# Substitutions in a minibinder against a DUF429 protein

The target was a DUF429 domain-containing protein from Candidatus Altarchaeota.

Target sequence: MKVVGIDLAGNPKNDTGFCSMEVKDDKKHVSTQILHSDSEIIDKLKEIKPELIAIDAPLTYKGVNRKCDNDLQKYGALPVTLRGMEVLAKRGTKLADELKRMNFKFIEVFSTATAKILGFHDKKETVMQKNLIKSGIEGDVGRRFLTKDELDAIFAAMTAYLYVSNSTETIGDDNESIIIPKV

Starting binder: MILTSAEARREAFRFFRETDATDEELFAFIREQLLPRVAELSGSEELVRRAGRIIQGYLAALDAAEARRRQ

Folding the sequences together gives this model.
Amino acid sequence: MKVVGIDLAGNPKNDTGFCSMEVKDDKKHVSTQILHSDSEIIDKLKEIKPELIAIDAPLTYKGVNRKCDNDLQKYGALPVTLRGMEVLAKRGTKLADELKRMNFKFIEVFSTATAKILGFHDKKETVMQKNLIKSGIEGDVGRRFLTKDELDAIFAAMTAYLYVSNSTETIGDDNESIIIPKV
Amino acid sequence: MILTSAEARREAFRFFRETDATDEELFAFIREQLLPRVAELSGSEELVRRAGRIIQGYLAALDAAEARRRQ
């Protein structure tokens, strides 16, 4: 099984975290990198052909606050009407439209919520990365320091894996929802 | 012995992975054993001390600066 997690930046000049996760015999192996443009992201997805893509960004934008963001405020979710979030939501919606046209399967996730729910979250990125290593995740996470963007991409990929494994819940409404781990 | 930014990051990660170091111990290792040996920082104790305040972020910043120099 292979899934992808994406920590999308609002501006393509900023770093987007990208994680490919392969799961065999309950062992998780991650490959992480930083990407920038939508074409770079799409080219990688075409190479990987993942079973599911999880994107840590709003994939809908209607110019008003979303119920799913309100419902996840306790984990730090921000409304799409804030200027920085608006740019991200517009990019996320455009990317989601492109992925639909290419018949990719994808979900919207919230990496910070996943990290907190599963017990990996810490203010210090080194502590978060050590927690991931101690959990038995292999690959790039055990080979070099990862950036926050790469760590968030791992949490997005973990949410995709849990979704395929029927271990998530859907937050929000029929039109706009975020997938989080079920405890 | 003088280190590149990439070599220093690999040594820091080896220490991080191979020991049960706390963040404070990792930070001290980077500040005291690695940063004085980094080519961009050698010869300036003040730069070494300032750099040592930002563990993971500073190593990423050194890598970014090196990547720009290769351009």

All structures and binding outcomes here were predicted computationally, and none was measured.

## Helix 1 and the other binder helices

The first variant changed F to H at binder position 16, in helix 1. The starting binder had no reliable placement on the target, so its contacts were unknown. The substitution produced a predicted loss in binding. The placement stayed uncertain, leaving no contacts to explain the result.

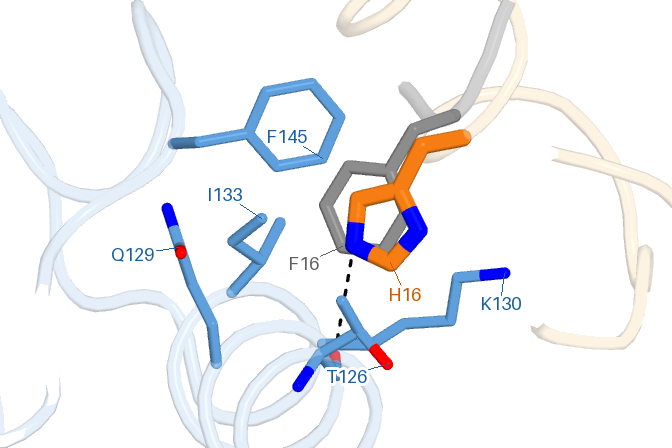
F to H at position 16, with the old side chain gray, the new one orange and target residues including K130 and F145 blue. Dashes in these pictures mark polar contacts in a single prediction; some don't hold up in repeat predictions, and the text doesn't count them.

The next variant changed F to L at position 16, trading the ring for a branched chain. Its predicted affinity trailed that of the parent sequence. It too lacked a dependable placement, though both results hinted that a large, nonpolar ring suited this position.

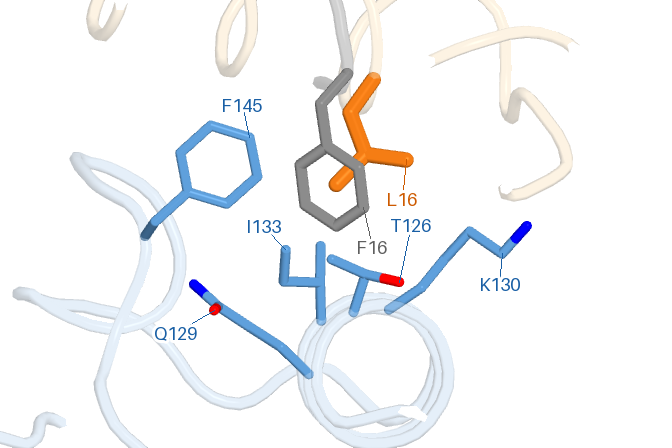
F to L at position 16, with target residues including T126, K130 and F145.

R to Q at position 9 removed a positive charge from helix 1. The model expected binding to hold about level. The placement remained unresolved, and the substitution was not kept.

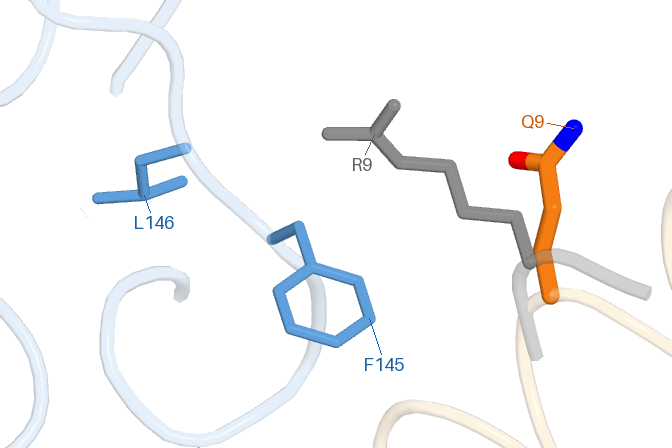
R to Q at position 9, with target F145 and L146.

One variant combined R to H at position 9, A to K at 12, D to E at 23 in helix 2, and L to D at 59 in helix 4. What came of these was a predicted decline in binding. The placement was still unclear, and no single substitution could be blamed.

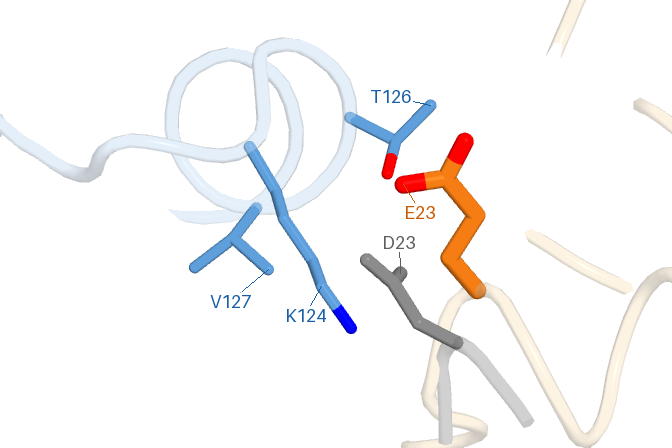
D to E at position 23, with target K124, T126 and V127.

Another combined R to Q at position 9, A to V at 12, D to E at 23, and L to Q at 26 in helix 2. In this model, the set appeared to leave the binder worse at binding. Again no trustworthy contacts emerged, and the starting binder remained the parent sequence.

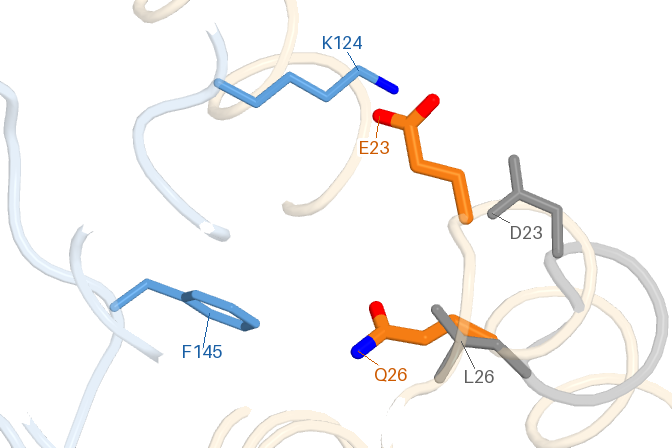
D to E at position 23 and L to Q at 26, with the old binder overlaid on the new pose and target K124 and F145 drawn.

## The binder's loops and helix 2

L to G at position 41 removed a loop side chain whose contacts were likewise unknown. On this prediction, binding would be stronger, and the variant became the parent sequence. The binder now had a credible placement, although G41 made no consistent contact with the target. Glycine permits backbone angles that leucine disfavors, so it may have helped the helices settle.

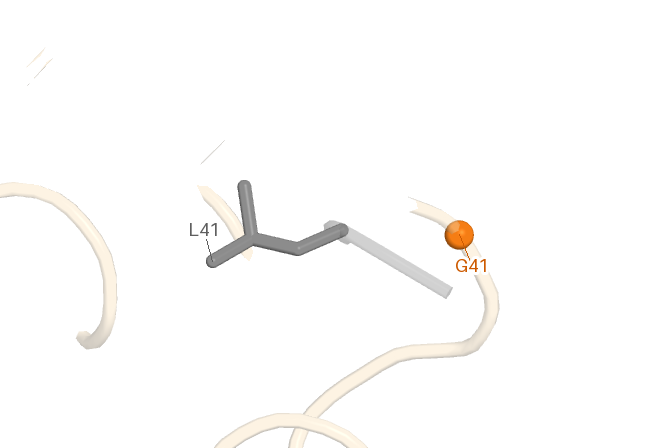
L to G at position 41, with the old binder overlaid on the new pose and no target residue near enough to draw.

L to Q at position 26 was then tried alone, replacing a leucine that rested against the target's F145. It produced a predicted loss in binding. The placement became uncertain again, probably because a polar amide was a poor partner for that nonpolar ring.

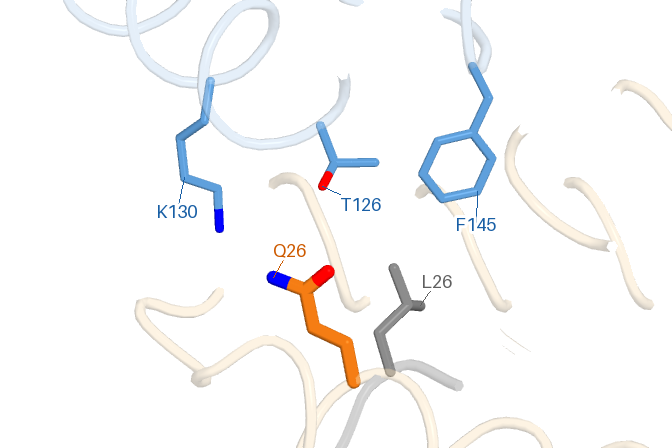
L to Q at position 26, with target T126, K130 and F145.

T to D at position 22 altered a loop residue with no lasting target contact. The predicted affinity exceeded that of the parent sequence, and D22 was carried forward. It formed no regular contact either, and the binder's R53 lost a salt bridge to the target's E125. The contacts did not explain the gain, but aspartate may have stabilized the start of helix 2.

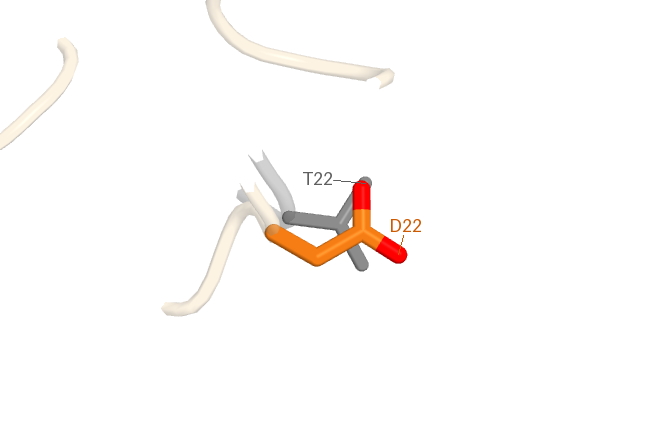
T to D at position 22, with no target residue near enough to draw.

I to P at position 2 changed an N-terminal loop residue that did not engage the target. The model expected binding to rise sharply, and P2 joined the parent sequence. It also stayed clear of the target, while the binder's Q56 stopped packing against target T147. Proline might have stiffened the terminus, but the contacts offered no explanation.

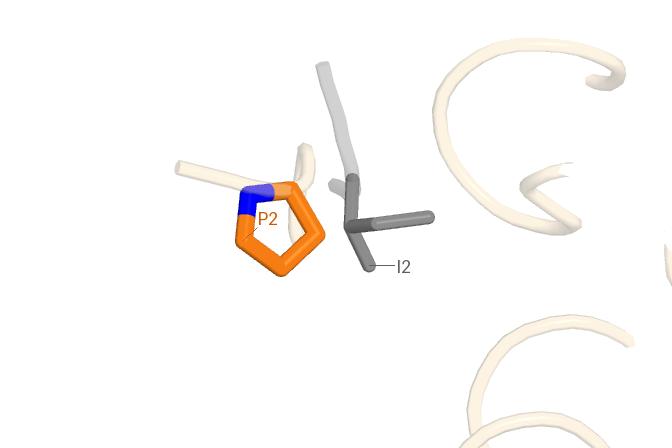
I to P at position 2, with no target residue near enough to draw.

## Position 16 and the binder's periphery

F to Y at position 16 added a hydroxyl to a ring that lay against the target's T126, K130 and F145, at a position with a backbone hydrogen bond to K130. The result was a steep decline in predicted binding. Y16 touched the same residues but lost the hydrogen bond. A likely difficulty was fitting a hydroxyl, which needs a polar partner, into a spot suited to nonpolar packing.

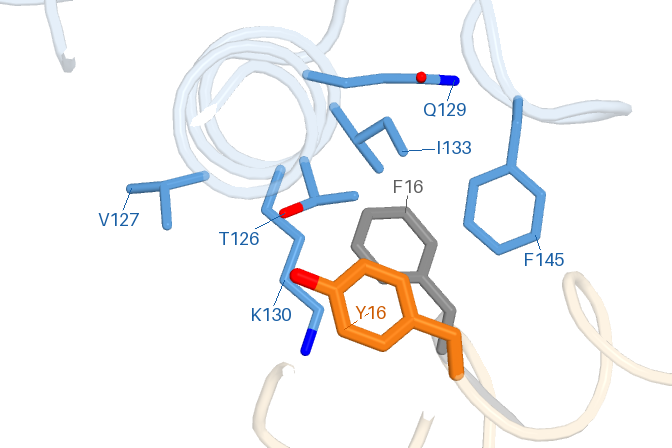
F to Y at position 16, with target residues including T126, K130 and F145.

L to M at position 3 altered another loop residue without a sustained target contact. In this model, the binder appeared about as good at binding as before. M3 gained no contact, which probably explained the indifference, and L3 was retained.

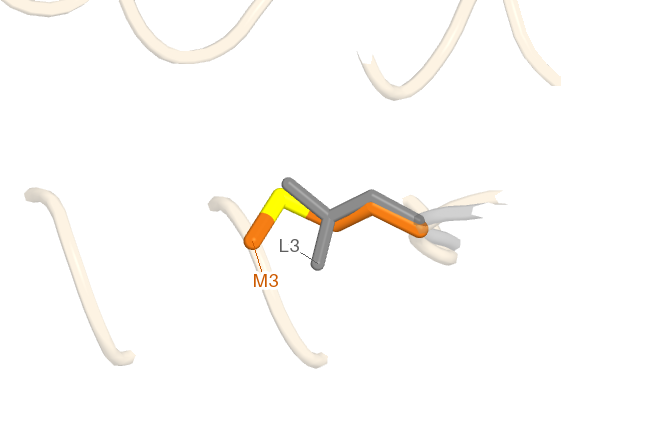
L to M at position 3, with no target residue near enough to draw.

The following variant combined R to E at position 10, F to W at 16, I to S at 54 in a loop, and A to R at 64 in helix 4. Of the old residues, only F16 consistently met the target, at T126, K130 and F145. On this prediction, the set would make binding stronger, and all four were carried forward.

W16 lacked the backbone hydrogen bond but extended its packing to the target's Q129 and I133, while the other new residues stayed out of contact. Binder R17 now leaned on target I133, binder D20 formed a salt bridge with target K130, and binder Q56 regained target T147, though binder A12 eased away from target F145. Tryptophan's broad, mostly nonpolar ring plausibly covered more of the target's helix, but no variant isolated its contribution.

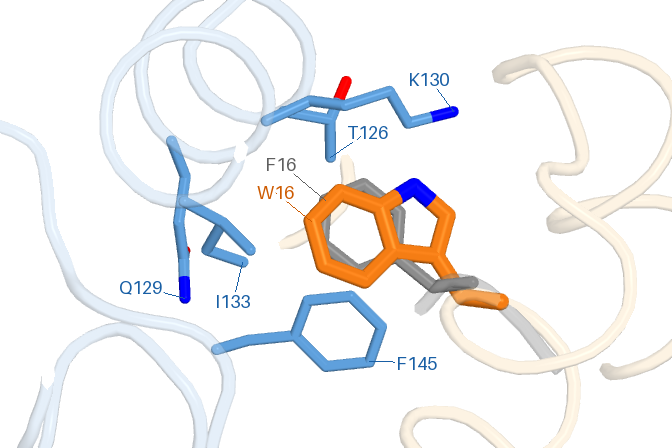
F to W at position 16, with target T126, Q129, K130, I133 and F145.

## Around the target's K130 and F145

A to N at position 21 changed a loop residue with a backbone hydrogen bond to the target's K130. Introduced into the parent sequence, it produced a predicted loss in binding. N21 only grazed K130, and binder R17 lost its contact with target I133. The larger side chain may have displaced the loop.

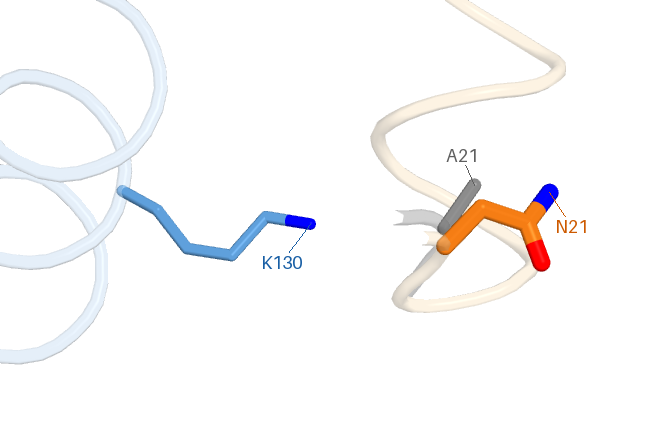
A to N at position 21, with target K130.

L to H at position 59 replaced a helix 4 leucine that sat against the target's F145. The predicted affinity trailed that of the parent sequence. H59 still reached F145, but binder Q56 lost both its hydrogen bond to the backbone of target L146 and its packing with T147. The flatter, more polar side chain probably shifted how helix 4 sat.

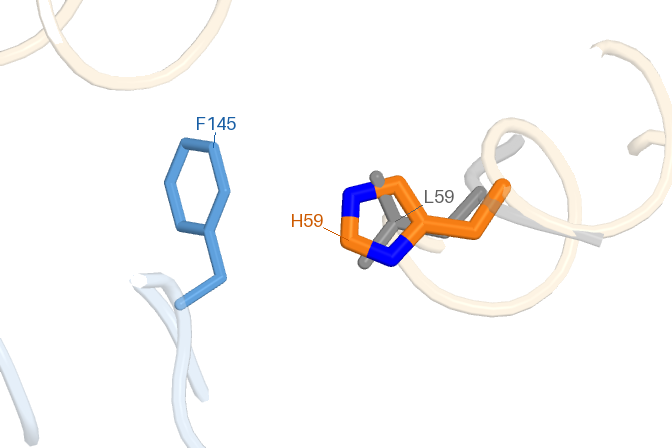
L to H at position 59, with target F145.

L to M at position 26 put a flexible, nonpolar side chain in place of the leucine touching target F145. The model expected binding to fall. M26 kept that contact, but the backbone hydrogen bond between binder A21 and target K130 disappeared. Alongside the glutamine result, this suggested that leucine's branched shape mattered as well as its hydrophobicity.

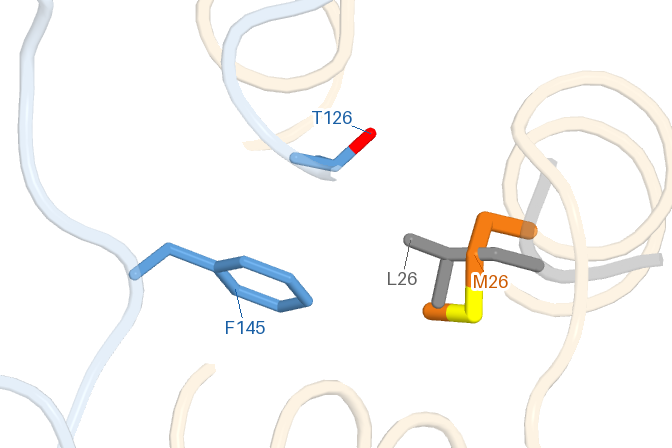
L to M at position 26, with target T126 and F145.

I to V at position 55 shortened a helix 4 side chain nestled against the target's T126 and F145. What followed was no real shift in predicted binding. V55 kept both contacts, so the extra carbon seemed dispensable. The parent sequence retained I55.

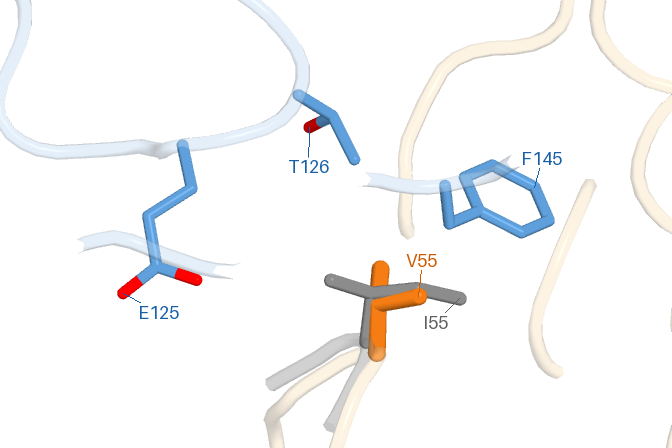
I to V at position 55, with target E125, T126 and F145.

A to F at position 12 enlarged a helix 1 residue that just brushed the target's F145. In this model, it appeared to leave the binder far worse at binding, and it was not kept. F12 pressed against F145, but the whole binder moved. Binder W16 and T19 gained backbone hydrogen bonds to target K130, and binder R17 packed against target G142. However, binder F13 lost target G142, binder W16 lost target T126, and the salt bridge from binder D20 to target K130 broke. The ring was probably too bulky for the space.

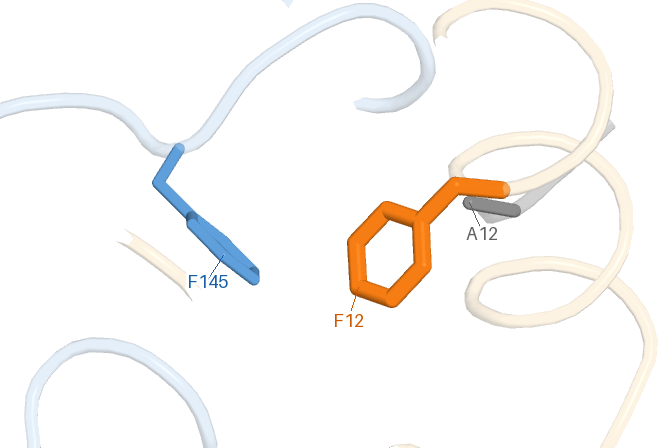
A to F at position 12, with the old binder overlaid on the new pose and target F145 drawn.

## What the target wants from a binder

The best design carried P2, E10, W16, D22, G41, S54 and R64. It had a confidently modelled interface and was predicted to bind far better than the starting binder.

Final binder: MPLTSAEAREEAFRFWRETDADDEELFAFIREQLLPRVAEGSGSEELVRRAGRSIQGYLAALDRAEARRRQ

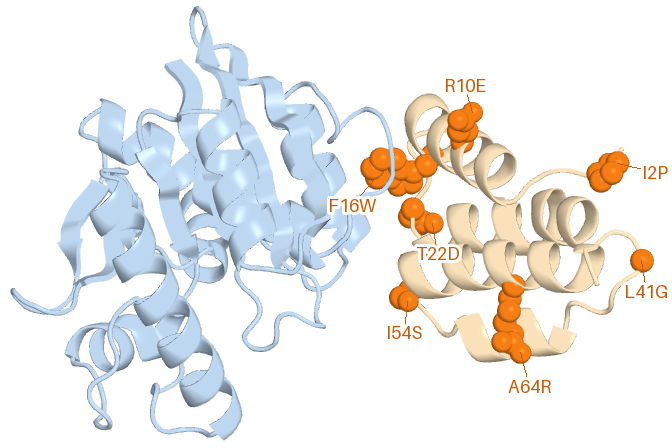
The final complex, with the target pale blue, the binder pale orange and side chains that differ from the start as orange spheres.

The predictions favored a nonpolar cluster around the target's F145, built from binder F13, W16, L26, I55 and L59. Leucine was preferred at 26 and 59, and either isoleucine or valine served at 55. Position 16 suited a large, mostly nonpolar ring, with tryptophan supported only in combination. F13 also covered target G142 through R144, but was never varied.

Polar contacts surrounded this cluster. Binder D20 and the backbone of A21 held target K130, binder D23 hydrogen-bonded to target T126, and binder R17 and Q56 reached the backbones of target G142 and L146, respectively. Away from the interface, the predictions favored P2, D22 and G41, perhaps through effects on the binder's own shape.

They disfavored H, L or Y at 16, Q or M at 26, H at 59, and enlarging the alanines to F at 12 or N at 21.